Reshaping a nanobody against a Clostridium DUF7210 protein

The surface this nanobody covers is a patch of strands, loops and helical residues on a DUF7210 domain-containing protein from Clostridium. It mixes charged, polar and nonpolar side chains, and the nanobody reaches it with its three binding loops, CDR1, CDR2 and CDR3.

Target sequence: MASKKDIEMVKVKALKNIKYNTTIVNADDEFEINKVDEEELVKNNLVKVLEVIITQEEEKTNTEESK

Starting nanobody: QVQLQESGGGLVQAGGSLRLSCAASGGISSIDTMAWFRQAPGKAREFAAGIVVENGATDYEDSVKGRFTISRDNAKNTMYLQMNSLKPEDTAVYYCAANIPRIAIRFGSADSYDYWGKGTQVTVSS

The two are predicted to dock like this:
Amino acid sequence: MASKKDIEMVKVKALKNIKYNTTIVNADDEFEINKVDEEELVKNNLVKVLEVIITQEEEKTNTEESK
Amino acid sequence: QVQLQESGGGLVQAGGSLRLSCAASGGISSIDTMAWFRQAPGKAREFAAGIVVENGATDYEDSVKGRFTISRDNAKNTMYLQMNSLKPEDTAVYYCAANIPRIAIRFGSADSYDYWGKGTQVTVSS
């Protein structure tokens, strides 16, 4: 049931003041979203994609070094 | 279906205080954000304050920051708006709003909210 081994995160910039999950993000702030949410948020013009982040299970840390 | 009922509005002198309440009932386990909007005569409905149900995170319109405080009592399913240092320009019908869970919403946009109360009048006299 644990499927967090290869978590794909996407670094984005908010284009509007938004609530993502439980976080309030102001326009122009950078934050991370799960990859599965990218299409909806981009399609609705809520965020701009900056980069894709892949986090390995063992570290449970987001690193920019992932391929 | 969620029902929202505002109360606590009324007439108050400038500089005074009021506390609005919004009682939620029905399918309340399916809401994730609540907010207060206000509509002055002849104006569009405007965001005043909002709160994320799960963690209590809040945001405020600049014109009410420091004077208004939004809060929620999870046990009573009731949201509050404490309004201090009231000004005549705060005169409006105040609406409680709530949304069904979405991954992201425009927090201060009325279009983001699915359920609305009927509103309560707040009148601030000078």

Every structure and outcome here is a computed prediction, and none comes from a laboratory measurement. Residues are numbered sequentially along each chain, without an antibody numbering scheme. Each round makes a swap in the baseline, meaning the best design so far, and is compared with it.

Round 1. Problem: What does V52N, in CDR2, do to the starting design? Solution: Predicted affinity falls. The binder's Val52 rests against the target's Lys19, Thr22 and Ile24, whereas the asparagine variant cannot be placed reliably, so its contacts are unknown. A polar amide is probably a poor substitute for valine beside these carbon-rich side chains.

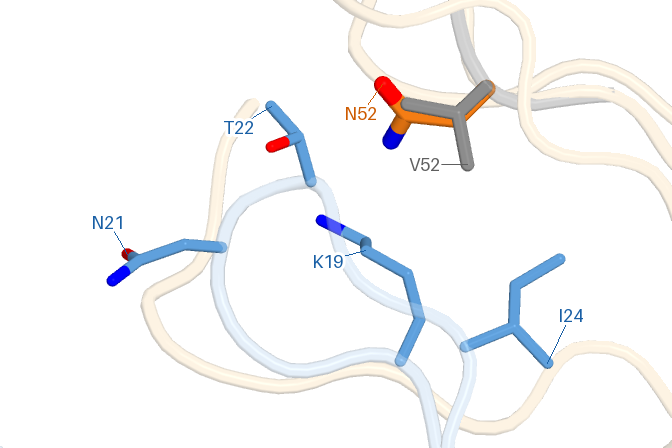
V52N, laid onto the earlier design's pose near target Lys19, Asn21, Thr22 and Ile24, with the old side chain gray, the new one orange and the target's residues blue. Throughout, dashed lines are the polar contacts of just the one model drawn; the description keeps to bonds found in a majority of the models.

Round 2. Problem: How does the design respond to D32P in CDR1? Solution: The swap is predicted to destabilize the complex. The binder's Asp32 forms a salt bridge, a pairing of opposite charges, with the target's Lys19. Proline has no charge and also restricts the backbone. Either could matter, and the variant's position on the target is too uncertain to tell which.

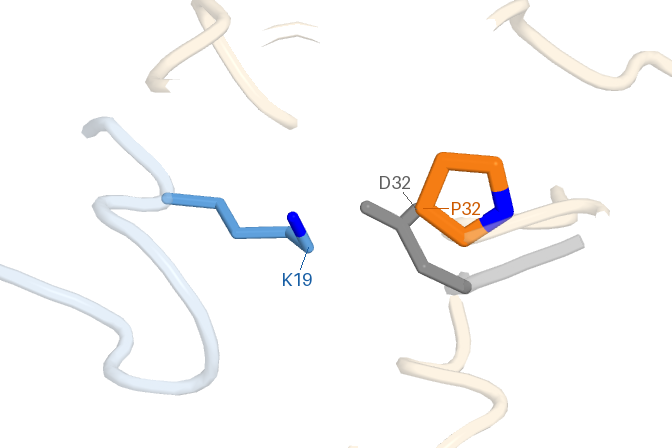
D32P beside the target's Lys19.

Round 3. Problem: What happens with V52S, which puts a small hydroxyl side chain in CDR2? Solution: The modelled interface deteriorates. No dependable pose emerges to compare with valine's contacts to the target's Lys19, Thr22 and Ile24. Two polar residues of different sizes have now fared worse here, which suggests that valine's nonpolar surface is what counts.

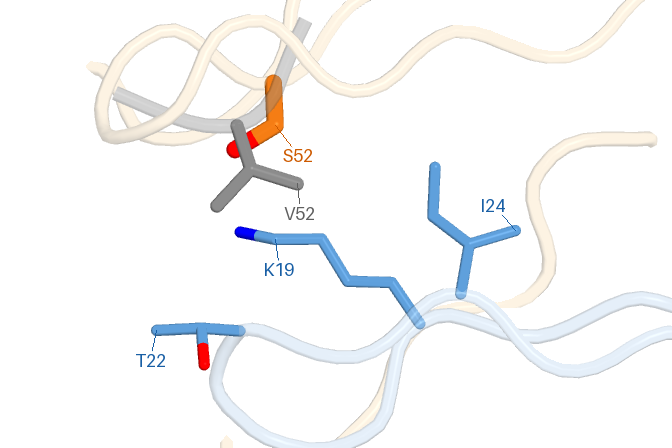
V52S with target residues Lys19, Thr22 and Ile24.

Round 4. Problem: How does D32W, a large aromatic in CDR1, compare with the baseline? Solution: Predicted affinity falls, and the binding geometry is left in doubt. Tryptophan can lie against a lysine, but it cannot reproduce aspartate's salt bridge to the target's Lys19. The missing negative charge is a plausible cause shared with the proline variant.

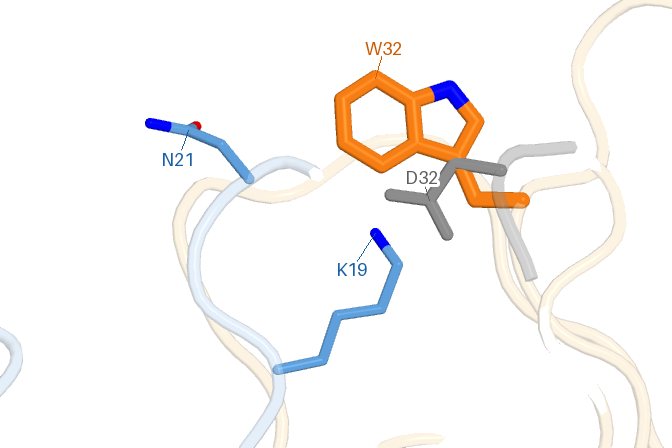
D32W near the target's Lys19 and Asn21.

Round 5. Problem: R106D reverses a charge in CDR3; what follows? Solution: Predicted affinity rises sharply. The binder's Arg106 lay against the target's Lys16 and Leu46, placing one positive charge beside another. Asp106 gives up Leu46 but stays against Lys16 and forms a salt bridge with it. Turning a likely repulsion into an attraction would explain the gain. R106D is carried forward into the baseline.

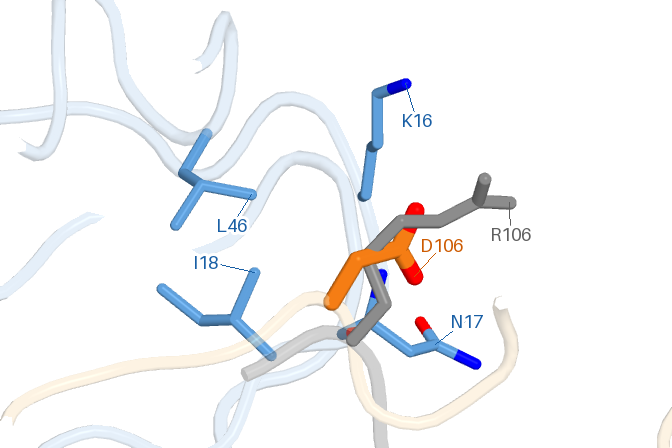
R106D among target residues Lys16, Asn17, Ile18 and Leu46.

Round 6. Problem: What is the effect of R102I, also in CDR3? Solution: The modelled interface deteriorates badly. Arginine and isoleucine make the same hydrogen bond from the binder's backbone to the target's Lys19, although elsewhere the binder's Phe107 loses touch with that lysine. So small a change hardly explains the size of the drop. The arginine may help hold CDR3 in shape.

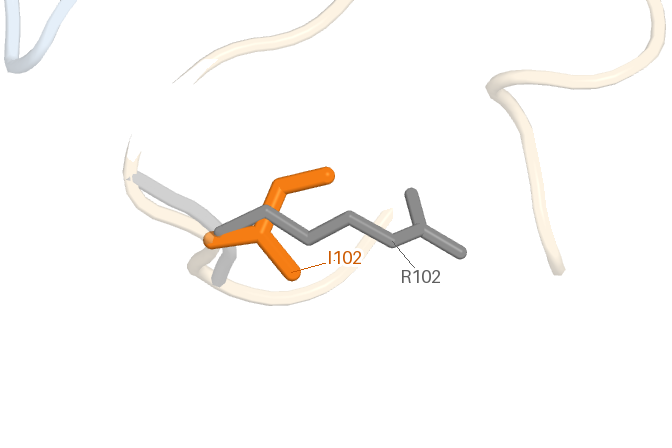
R102I, with no target residue close enough to be drawn.

Round 7. Problem: I103L exchanges one CDR3 side chain for its isomer; how does it fare? Solution: The swap is predicted to destabilize the complex. Leucine keeps isoleucine's contacts with the target's Tyr20 and Asp37 and its backbone hydrogen bond with Asn21, and it also reaches Glu40 and Leu41. Elsewhere, however, the binder's Val52 leaves target Thr22, its Asp59 leaves target Ile24, and its Arg102 loses the backbone bond to target Lys19. The new shape may shift the whole nanobody, so that local gains cost more at a distance.

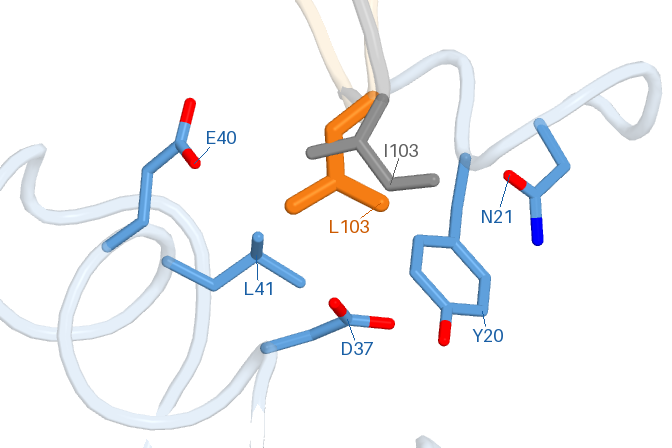
I103L with the target's Tyr20, Asn21, Asp37, Glu40 and Leu41.

Round 8. Problem: What comes of placing a polar amide in CDR3 with I105Q? Solution: Predicted affinity falls. Like isoleucine, glutamine lies against the target's Lys19 and hydrogen bonds with it backbone to backbone, so the contacts do not account for the result. One possibility is that isoleucine, which branches right next to the backbone, better supports the extended shape that such pairing needs.

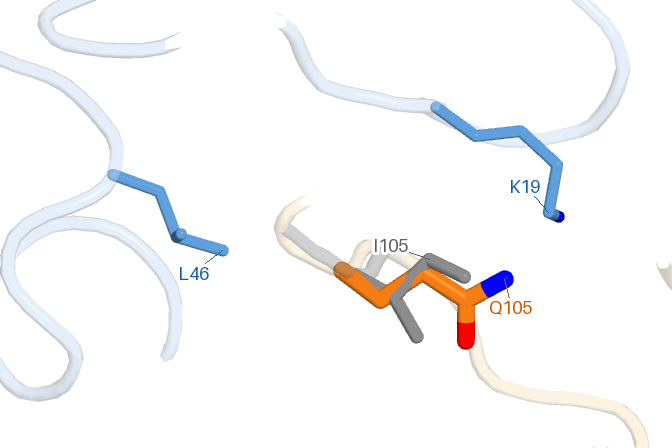
I105Q alongside target Lys19 and Leu46.

Round 9. Problem: What about I105L, which keeps the same position nonpolar? Solution: The modelled interface deteriorates. Again both the backbone bond and the side-chain contact with the target's Lys19 survive. Since leucine and glutamine both fall short, being nonpolar is apparently not enough. Both lack isoleucine's early branch, which fits the idea that shape matters here.

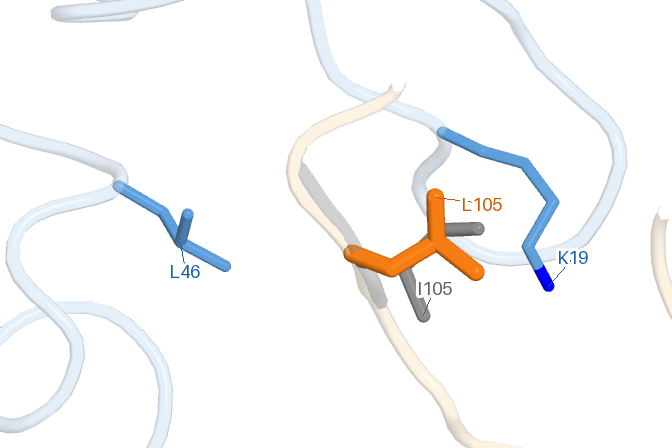
I105L alongside target Lys19 and Leu46.

Round 10. Problem: How does the larger ring of F107W perform in CDR3? Solution: It is predicted to destabilize the complex. The binder's Phe107 sits against the target's Ile18, Lys19 and Ile24, and its backbone bonds to that of Asn17. Tryptophan keeps the bond and Ile24, but leans on Asn17 in place of Ile18 and Lys19. The binder also loses its Arg102 backbone bond and its Ile105 side-chain contact, both to target Lys19. The bigger ring seems to fit less well and to unsettle its neighbours.

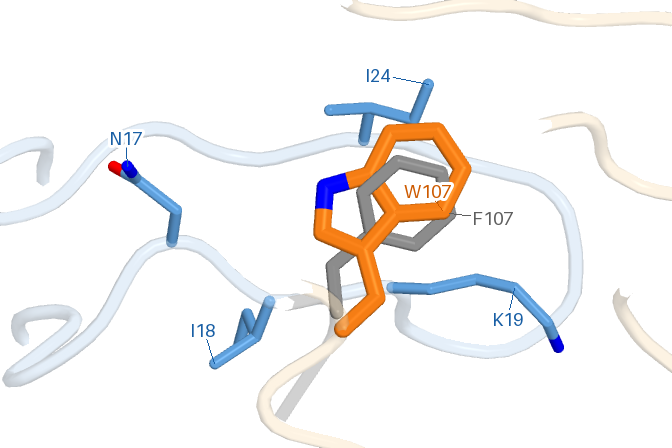
F107W with target residues Asn17, Ile18, Lys19 and Ile24.

Round 11. Problem: D106G removes a CDR3 side chain altogether; what is the result? Solution: Predicted affinity falls steeply. Aspartate's salt bridge with the target's Lys16 disappears, and glycine only grazes Lys16, Asn17, Ile18 and Leu46. The binder's Ser109 picks up a hydrogen bond to Lys16 and its Phe107 settles against Asn17, while its Val52 loses target Thr22. Aspartate thus appears to offer more than the absence of arginine, though glycine's flexibility may add to the loss.

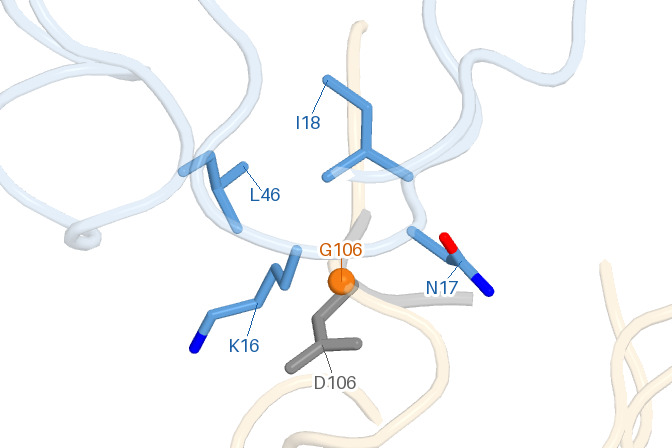
D106G among the target's Lys16, Asn17, Ile18 and Leu46.

Round 12. Problem: What does G108S, a little further along CDR3, change? Solution: Predicted affinity holds about level. Glycine and serine alike merely brush the target's Asn17, and the added hydroxyl finds no steady partner on the target. This position seems to lie at the margin of the interface. The baseline keeps its glycine.

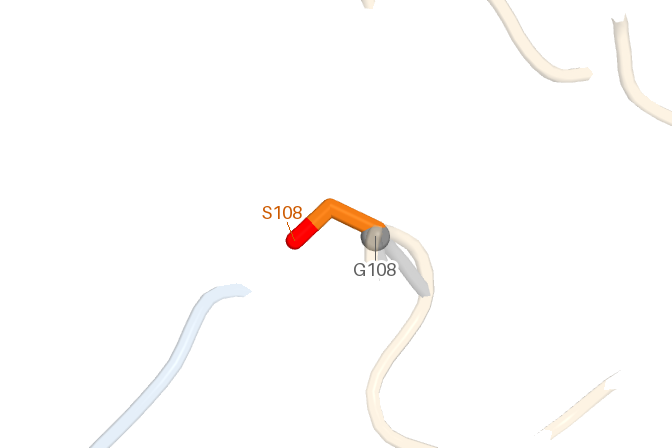
G108S, with no target residue near enough to appear.

Round 13. Problem: How does the current baseline take D32Y in CDR1? Solution: The modelled interface deteriorates severely, and no trustworthy arrangement of the complex is found. Tyrosine can make hydrogen bonds but lacks the charge that paired aspartate with the target's Lys19. Proline, tryptophan and tyrosine all point to the value of that salt bridge, although each also changes the residue's shape.

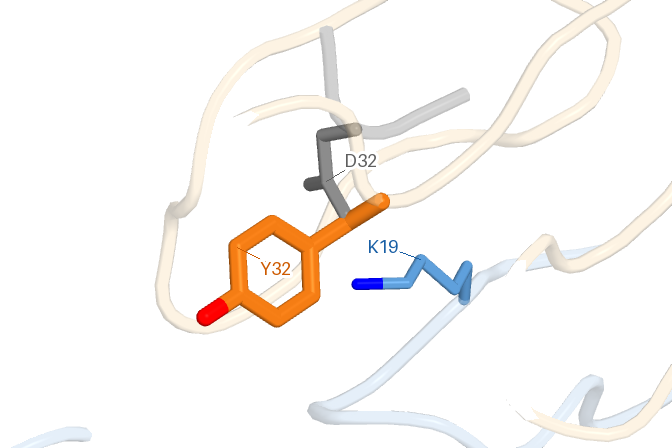
D32Y next to the target's Lys19.

Round 14. Problem: What happens when N55L makes a CDR2 position nonpolar? Solution: The modelled interface is about as good as before. The binder's Asn55 hydrogen bonds to the backbone of the target's Thr22, whereas leucine simply rests against that residue. The binder's Val52 also loses contact with target Lys19. The new nonpolar contact may roughly offset what is lost, and asparagine stays in the baseline.

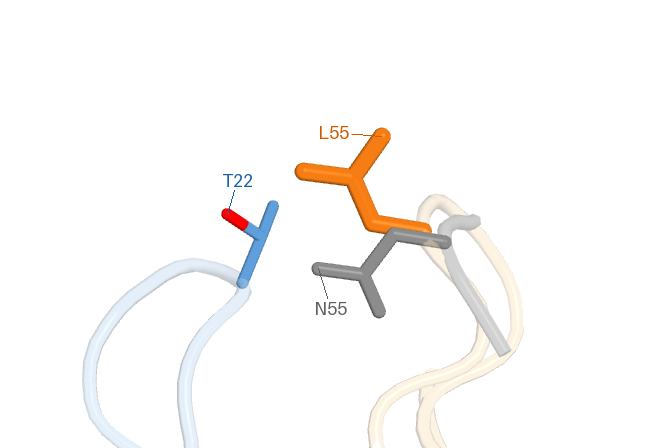
N55L beside target Thr22.

Round 15. Problem: Where does A104P, in the middle of CDR3, leave the design? Solution: It is predicted to destabilize the complex greatly. The binder's Ala104 nestles against the target's Tyr20 and Leu41, between two binder residues that pair with the target's backbone. The proline variant has no reliable pose, so the cause is uncertain. Its ring could crowd the site or bend this stretch out of alignment.

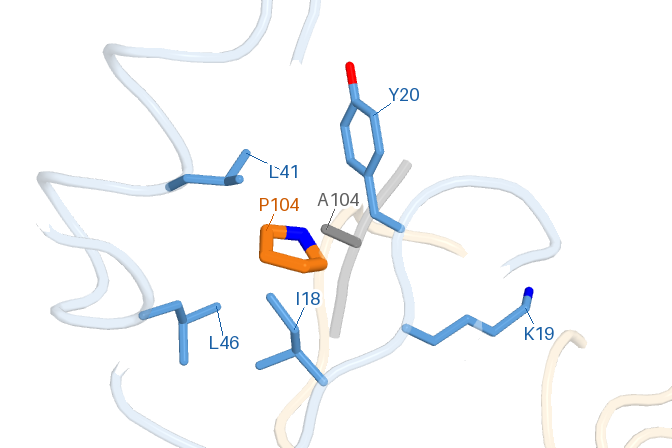
A104P with the target's Ile18, Lys19, Tyr20, Leu41 and Leu46.

Round 16. Problem: What does an added negative charge in CDR1, T33D, bring? Solution: The modelled interface improves. The binder's Thr33 scarcely reached the target's Lys19, but Asp33 lies against it and forms a salt bridge, joining the one from the binder's Asp32. This second attraction appears to outweigh the loss of the binder's Arg102 backbone bond to the same lysine. T33D is carried forward.

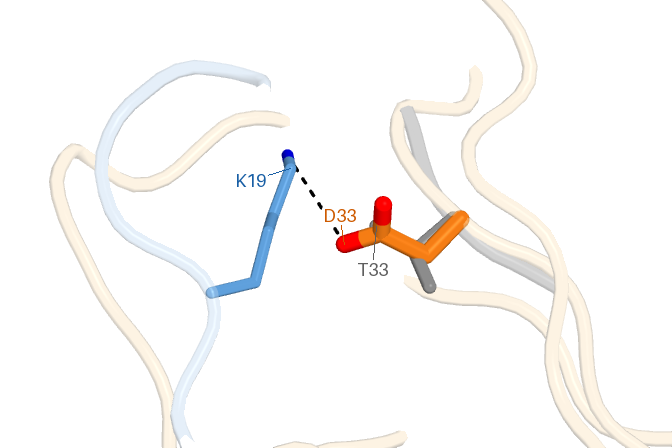
T33D beside the target's Lys19.

Round 17. Problem: How does R102G in CDR3 compare with this baseline? Solution: Predicted affinity falls a long way. Neither arginine nor glycine makes a steady contact with the target here, and the variant even regains a salt bridge from the binder's Asp106 to target Lys16, which is not steady in this baseline. The contacts therefore do not explain the loss. Together with R102I, it suggests that arginine works indirectly, perhaps by supporting the loop. The swap is not kept.

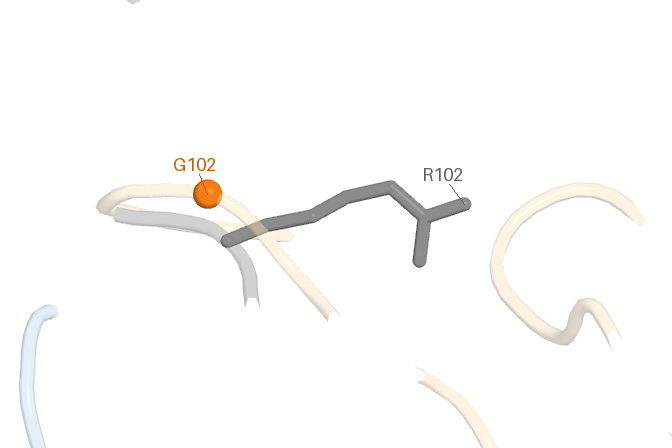
R102G, with no target residue within drawing range.

The best design overall is T33D+R106D. Its predicted binding is far better than that of the starting nanobody, and its interface is modelled with moderate confidence.

Final nanobody: QVQLQESGGGLVQAGGSLRLSCAASGGISSIDDMAWFRQAPGKAREFAAGIVVENGATDYEDSVKGRFTISRDNAKNTMYLQMNSLKPEDTAVYYCAANIPRIAIDFGSADSYDYWGKGTQVTVSS

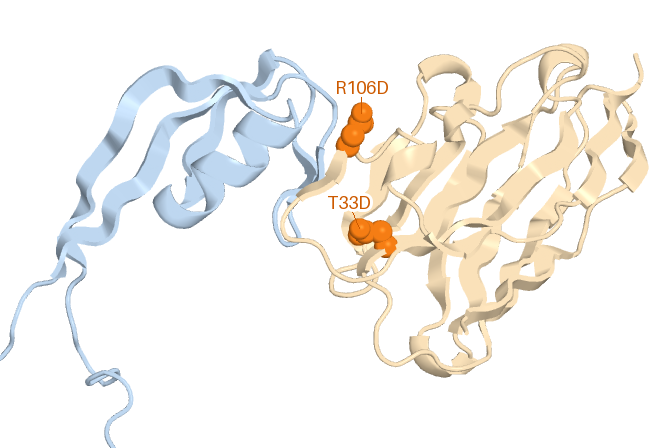
The whole final complex, with the target pale blue, the binder pale orange and the side chains that differ from the start shown as orange spheres.

What does this target want from a binder? The predictions favor negative charge facing its two interface lysines. Aspartates at binder positions 32 and 33 both form salt bridges with target Lys19. Aspartate at binder position 106 rests against target Lys16 and is much preferred to arginine or glycine, although its salt bridge is not steady in the final model.

They also favor a CDR3 that pairs with the target's backbone. The binder's Ile103, Ile105 and Phe107 bond to target Asn21, Lys19 and Asn17 respectively, while its small Ala104 fits against target Tyr20 and Leu41. Exact shape seems to matter along this stretch, since even isoleucine to leucine lowers predicted affinity. In CDR2, position 52 is best served by nonpolar valine against target Lys19, Thr22 and Ile24. Arginine is favored at binder position 102, despite having no steady target contact in the final design.

The changes to avoid in the binder, on these predictions, are proline or aromatic rings at 32, small polar residues at 52, isoleucine or glycine at 102, leucine at 103 or 105, proline at 104, glutamine at 105 and tryptophan at 107. Positions 55 and 108 look more forgiving, accepting leucine and serine respectively with little predicted change.